The target is bacterial osmotically inducible protein C: MGIVASSTAKSTAQEWKGEITSGQHHMLTDEPESLGGQDAGPAPYGFITAGLASCTMITLRMYAKHKGFDIGEFSVSAEFHANKEGTEWIERRLHFSTPPSEEIQQKLLEISGKTPVTKTLLRSLEIHTQIA

The starting design is a 78-residue minibinder: SIIEILAERLEQITTEDELDDLFLELWEEVMYIGGRMAQGDSEDEEENEREYKEALELMKRIRRKFREFREEKKKEQQ

Predicted complex (target, then binder):
Amino acid sequence: MGIVASSTAKSTAQEWKGEITSGQHHMLTDEPESLGGQDAGPAPYGFITAGLASCTMITLRMYAKHKGFDIGEFSVSAEFHANKEGTEWIERRLHFSTPPSEEIQQKLLEISGKTPVTKTLLRSLEIHTQIA
Amino acid sequence: SIIEILAERLEQITTEDELDDLFLELWEEVMYIGGRMAQGDSEDEEENEREYKEALELMKRIRRKFREFREEKKKEQQ
Repeated sequence: MGIVASSTAKSTAQEWKGEITSGQHHMLTDEPESLGGQDAGPAPYGFITAGLASCTMITLRMYAKHKGFDIGEFSVSAEFHANKEGTEWIERRLHFSTPPSEEIQQKLLEISGKTPVTKTLLRSLEIHTQIA
Repeated sequence: SIIEILAERLEQITTEDELDDLFLELWEEVMYIGGRMAQGDSEDEEENEREYKEALELMKRIRRKFREFREEKKKEQQ
């Protein structure tokens, strides 16, 4: 069993901008100006919501393709929420240009709850940290 | 292997909901296998490629089964 995905965030001279490599893809991370950054890329939670939205979108397209129905153009949004009591949750929404039938919409909602990254976010993960 | 286990399950599936679950479990495995192959770390490169091809073939069988359920629904609605 090998590495499924690998990402590196490398500091730069400019706080709090970082250079990210994920596989062979390059992107930036930063913080908003309110936190002393320059908003040059997503903040950390932005990558979590992007990962969930990405997996949801891809999985729903694959599901529809294999099931044989057309869901048209659509998008997935994900909002990470936290309150003062320390409760965290994500509001995920499916947006259709031309909504499919209600039966299909309900099935897509059900499938969304079972996508791979959703399942990963819902379970505990061990995180092992070491100096290399 | 997990792909072989999923293939055996396909033969016992009688409802569309069961097939949805099988599709999602296989899709998760496809994402894991594809991810390992994309990293280029070659400890088990031949095994990963073989598993990937087996997973894609099983996905084709699942797609055909979805079509069979769809055709059954059309007959019931005539």

The site combines a helical surface with the target's N-terminal loop. On the target, Ile58, Thr59, Met62, Tyr63, His66 and Pro116 form a largely nonpolar patch, bordered by Lys67, Lys107, Lys114, Lys119 and Arg123. The binder meets it with its second and third helices.

All structures and binding changes here are computed predictions, not measurements. Substitutions are always in the binder, and the starting design is the first running best.

## Variant 1

This variant has glutamine in place of both Phe23 and Trp27, glycine in place of Glu28 and arginine in place of Phe66. The predicted outcome for engagement of the target is a large loss. No reliable pose emerges. The three rings had covered target Met62, Tyr63, His66 and their neighbours, and polar replacements probably suit that surface poorly. Salt bridges to target Lys119 and Arg123 also lose their acid.

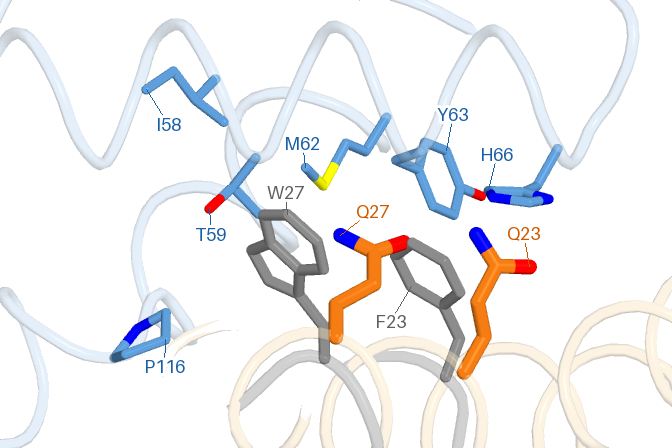
Glutamine in place of Trp27 and Phe23, near target Thr59, Met62 and Tyr63, with old side chains gray, new ones orange and target residues blue. In every panel, a dashed line is a polar contact in that particular model; a bond that most other predictions lack is treated as absent in the text.

## Variant 2

With tryptophan in place of Glu16, methionine in place of Asp20, arginine in place of Phe23 and valine in place of Gly35, the modelled complex is likely far looser than with the running best. Its geometry is uncertain. Both acids that paired with target Lys67 are gone, and a positive charge replaces a ring beside this basic rim.

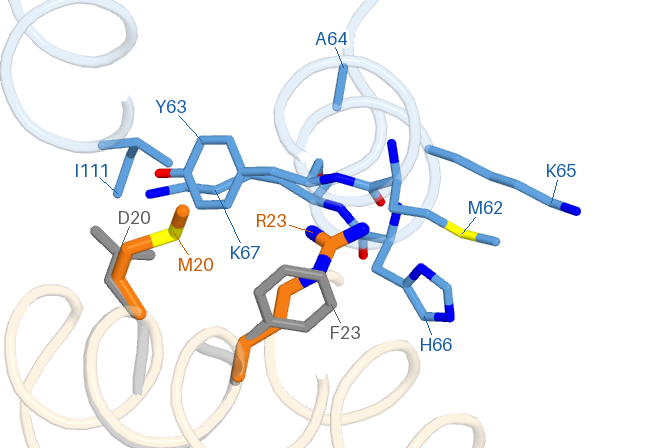
Methionine in place of Asp20 and arginine in place of Phe23, overlaid on the earlier pose near target Tyr63, His66 and Lys67.

## Variant 3

With glutamate in place of Gln39 and asparagine in place of both Asp41 and Asp44, the binder is predicted to outbind the running best. Gln39 only rested against target Ile3, whereas Glu39 also reaches Ala5 and hydrogen-bonds to the side chain and backbone of Ser6. Asn41 newly meets target Gly2 and bonds to the Ile3 backbone. These bonds plausibly anchor the loop, and all three substitutions carry forward.

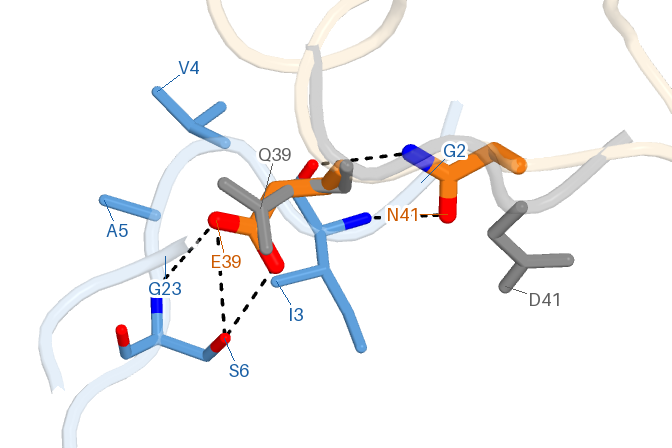
Glutamate in place of Gln39 and asparagine in place of Asp41, beside target Gly2 through Ser6.

## Variant 4

Next come arginine in place of Glu16, asparagine in place of Asp21, serine in place of Phe23 and valine in place of Arg70. They probably leave the binder holding the target much less tightly in the model. No dependable pose results. Serine is too small to cover the patch as phenylalanine did, and the former residues' salt bridges to target Lys67 and Lys114 are no longer possible.

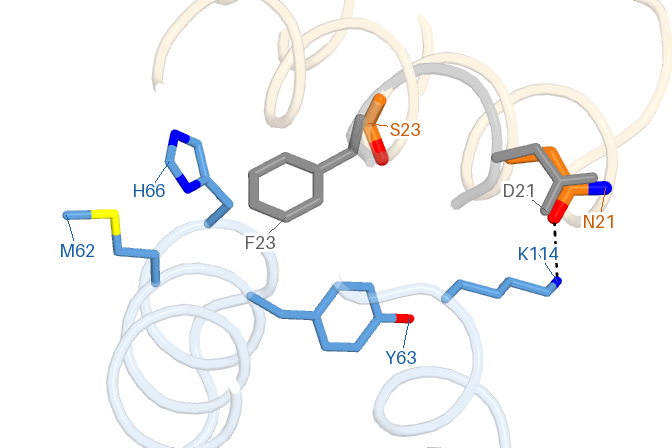
Serine in place of Phe23 and asparagine in place of Asp21, near target Met62, Tyr63, His66 and Lys114.

## Variant 5

When phenylalanine in place of Leu24, methionine in place of Glu39 and leucine in place of both Gly35 and Glu47 are introduced, predicted binding is greatly weakened. Met39 cannot keep the hydrogen bonds to target Ser6. Phe24 gains target Thr59 and Tyr63, but binder Trp27 loses its packing against Thr59, which suggests crowding.

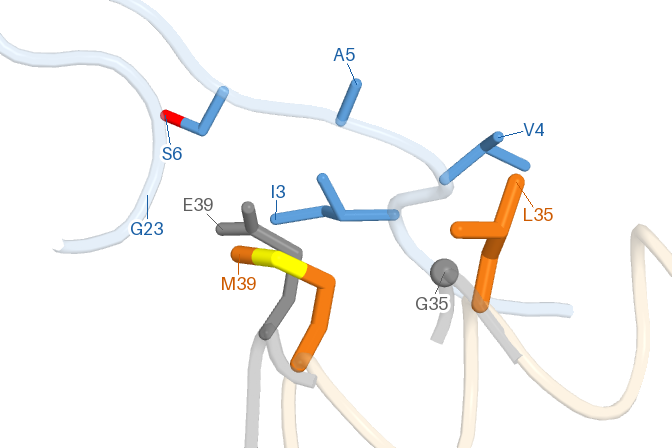
Methionine in place of Glu39 and leucine in place of Gly35, beside target Ile3 through Ser6.

## Variant 6

For leucine in place of Asp21, glutamate in place of Phe23, histidine in place of Arg63 and lysine in place of Arg70, the computed outcome is a large loss. The binder cannot be placed with confidence. Burying a carboxylate where the ring met target Met62 and Tyr63 is presumably costly, and leucine cannot pair with target Lys114.

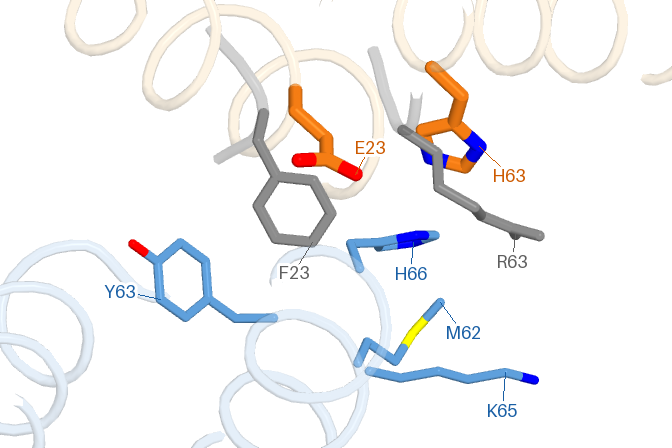
Glutamate in place of Phe23 and histidine in place of Arg63, near target Met62, Tyr63, Lys65 and His66.

## Variant 7

With aspartate in place of Glu28, lysine in place of Arg36, proline in place of Glu51 and glutamate in place of Phe66, the modelled complex is likely looser than with the running best. The shorter Asp28 keeps target Lys119 but loses Pro116, and Lys36 loses target Met1. Glu66 adds a salt bridge to target Lys67. Pro51 makes no lasting contact but may disturb the third helix.

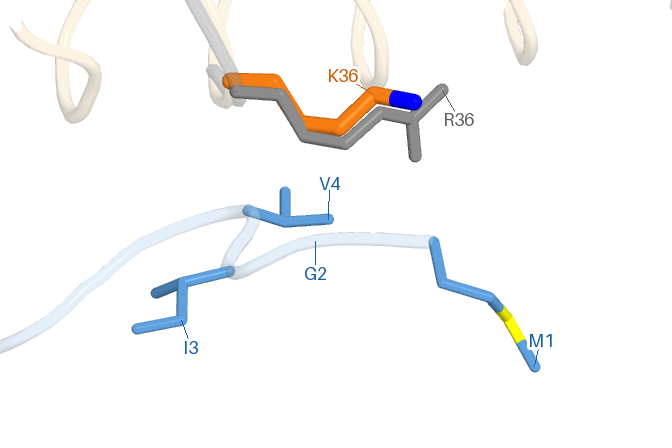
Lysine in place of Arg36, beside target Met1 through Val4.

## Variant 8

Given glutamate in place of both Asp20 and Lys73, tyrosine in place of Phe23 and methionine in place of Leu24, the binder is expected to fall far short of the running best. Tyr23 hydrogen-bonds to target His66 but loses Met62. The longer Glu20 keeps its salt bridges yet approaches the like-charged target Glu110. Even conservative substitutions seem to upset the fit here.

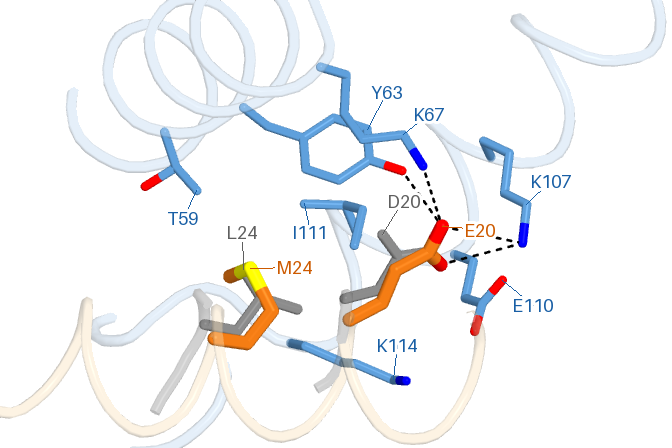
Glutamate in place of Asp20 and methionine in place of Leu24, near target Tyr63, Lys107, Glu110 and Ile111.

## Variant 9

Alanine in place of Gly35, aspartate in place of Arg36, arginine in place of Glu39 and tyrosine in place of Phe66 probably leave predicted binding much weaker. Asp36 gives up the arginine's packing along target Met1, Gly2 and Val4. Arg39 bonds to the target Ile3 backbone but lets go of Ala5 and Ser6. Tyr66 keeps the old ring's contacts, so the loop is the likelier cause.

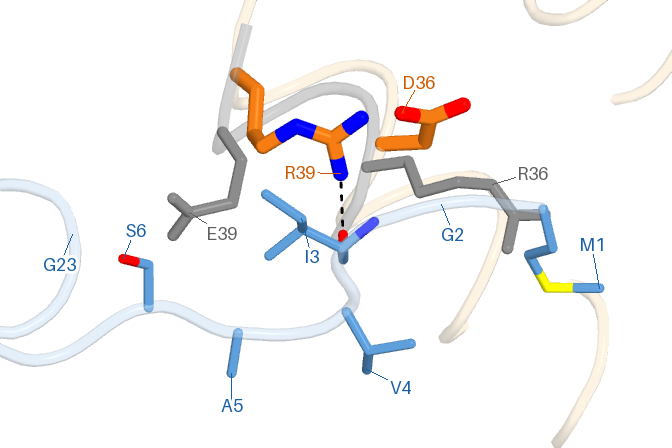
Arginine in place of Glu39 and aspartate in place of Arg36, beside target Met1 through Ser6.

## Variant 10

When threonine in place of Tyr32, glutamate in place of Gly35 and tyrosine in place of Glu51 enter the running best, computed binding drops sharply. No convincing complex forms. Tyr32 had lain against target Val4, and Gly35 sat close to the same loop, where a charged side chain may not fit.

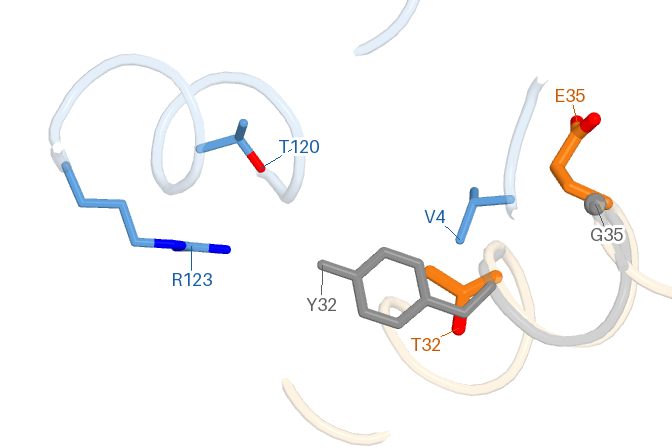
Threonine in place of Tyr32 and glutamate in place of Gly35, near target Val4, Thr120 and Arg123.

## Variant 11

For alanine in place of Leu24, aspartate in place of Glu25, valine in place of Met37 and tyrosine in place of Phe66, the predicted outcome is an improvement. Asp25 forms a salt bridge to target Lys119 that Glu25 lacked. Ala24 gives up target Ile111 but keeps Lys114, Tyr66 still lies against target His66 and Lys67, and Val37 stays off the interface. The new charge pair may help, though no substitution is tested alone. All four carry forward.

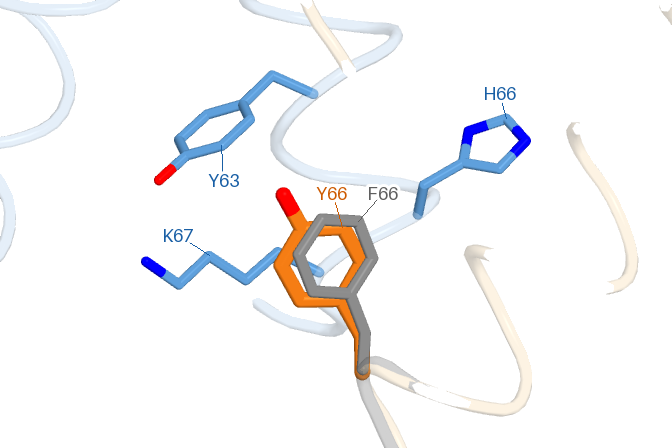
Tyrosine in place of Phe66, near target Tyr63, His66 and Lys67.

## Variant 12

With tryptophan in place of Asp20, alanine in place of Asn44 and arginine in place of Lys73, the modelled complex is likely much looser. Its pose is unresolved. Positions 44 and 73 only grazed the target, so suspicion falls on losing Asp20, which bonded to target Tyr63 and bridged Lys67 and Lys107.

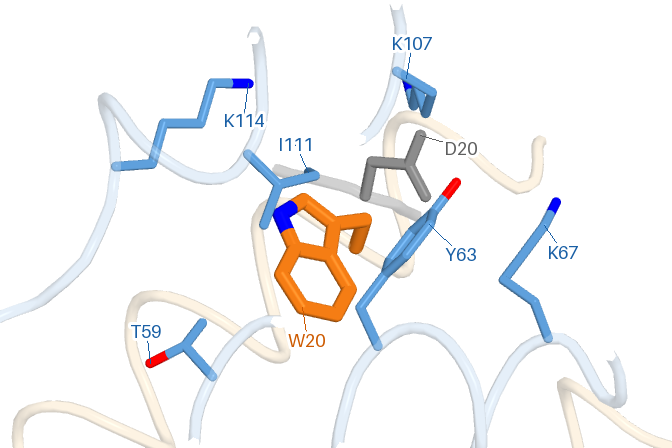
Tryptophan in place of Asp20, near target Tyr63, Lys67 and Lys107.

## Variant 13

With leucine in place of Phe23, isoleucine in place of Trp27, glutamine in place of Arg36 and tryptophan in place of Arg63, the binder is predicted to underperform the running best by a wide margin. Leu23 loses target Met62. Ile27 loses target Ile58, Pro116 and the hydrogen bond to Thr59. Hydrophobicity alone seems insufficient without the breadth of the rings.

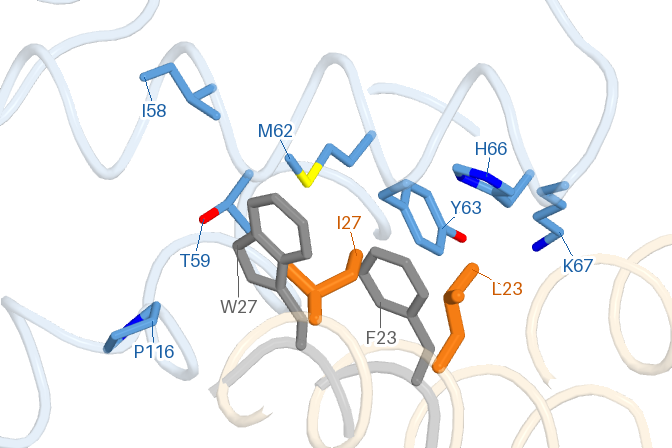
Isoleucine in place of Trp27 and leucine in place of Phe23, near target Ile58, Thr59, Met62 and Pro116.

## Variant 14

Lysine in place of Asp21, aspartate in place of Glu39 and leucine in place of Asn44 probably leave the binder holding less tightly in the model. Lys21 forfeits the salt bridge to target Lys114. Asp39 keeps the charge but loses target Ala5 and Ser6, apparently being too short.

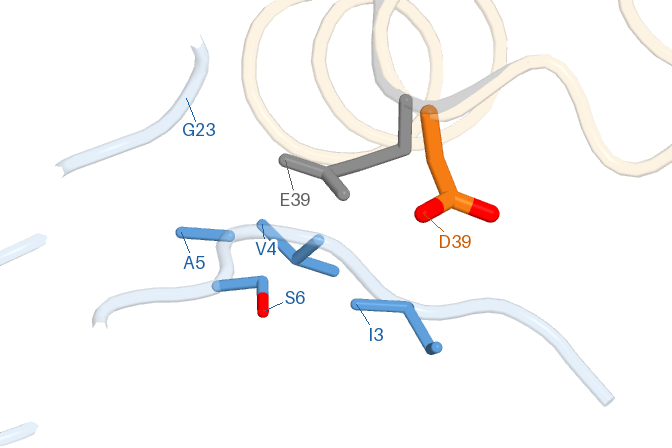
Aspartate in place of Glu39, beside target Ile3 through Ser6.

## Variant 15

When lysine in place of Glu39, tyrosine in place of Asn48 and tryptophan in place of Met59 are introduced, predicted binding is greatly weakened. Tyr48 bonds to the target Met1 backbone and Trp59 to target His66. Lys39, however, leaves the N-terminal loop and merely brushes target Gln24, which may outweigh both gains.

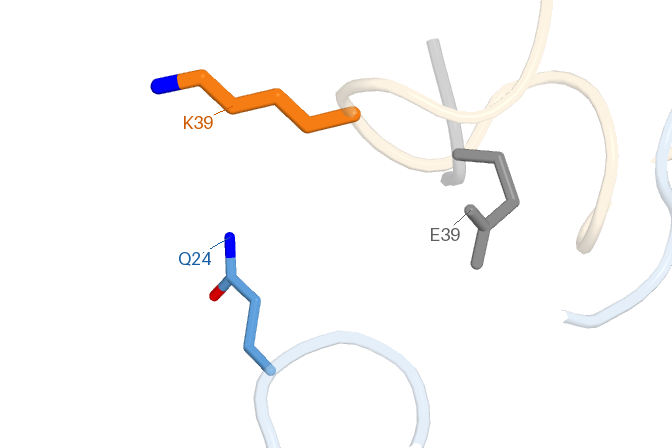
Lysine in place of Glu39 near target Gln24, with the old binder overlaid on the new pose.

## Variant 16

For glutamine in place of Glu29, leucine in place of Ile33 and glutamate in place of both Lys60 and Arg64, the computed outcome is an improvement. None has a lasting target contact before or after, so direct contacts do not explain it. Binder Asn41 re-forms its hold on target Gly2 and Ile3, and added negative charge may suit the basic site. All four carry forward.

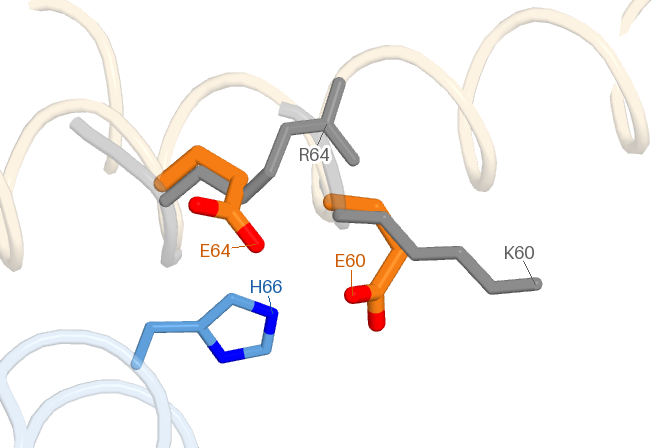
Glutamate in place of Lys60 and Arg64, with target His66.

## Variant 17

With glycine in place of Ala24, alanine in place of Asp25 and lysine in place of Glu39, the modelled complex is likely far looser than with the running best. Packing against target Lys114, the salt bridge to Lys119 and the bonds to Ser6 all disappear, and binder Asn41 loses its backbone bond. Glycine may also destabilize the helix.

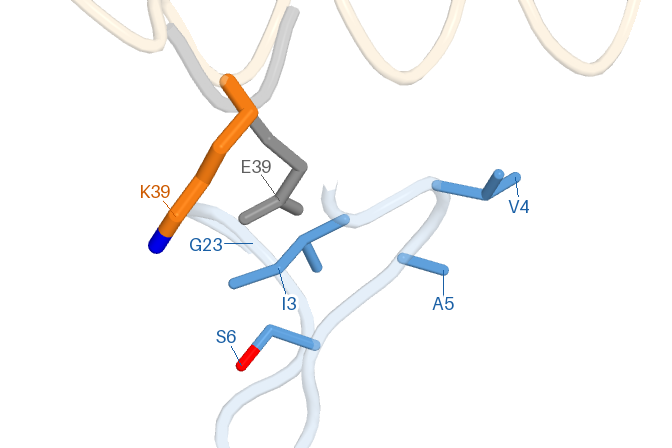
Lysine in place of Glu39, beside target Ile3 through Ser6.

## What the predictions favor

The overall best is variant 16, which includes the substitutions of variants 3 and 11 and is predicted to bind far better than the start: SIIEILAERLEQITTEDELDDLFADLWEQVMYLGGRVAEGNSENEEENEREYKEALELMERIREKYREFREEKKKEQQ

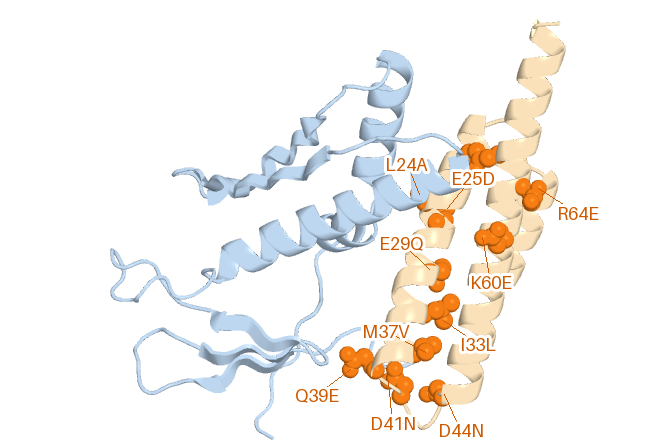
The final complex, with the target pale blue, the binder pale orange and side chains that differ from the start as orange spheres.

Because substitutions came in groups, preferences at single positions are inferences. The predictions favor an aromatic core, with binder Phe23 and Trp27 covering the patch around target Met62 and a ring at binder position 66 against target His66 and Lys67. Around it they favor acids at binder positions 16, 17, 20, 21, 25 and 28, facing the target's lysines and Arg123, with aspartate preferred at 20 and alanine sufficient at 24. Along the target's N-terminal loop they favor binder Tyr32 and Arg36 for packing, and Glu39 and Asn41 for hydrogen bonds.

They argue against polar or smaller residues at binder positions 23 and 27, any of the side chains tried at Gly35, stripping acids from the rim, and replacing Glu39 with something shorter, nonpolar or positive.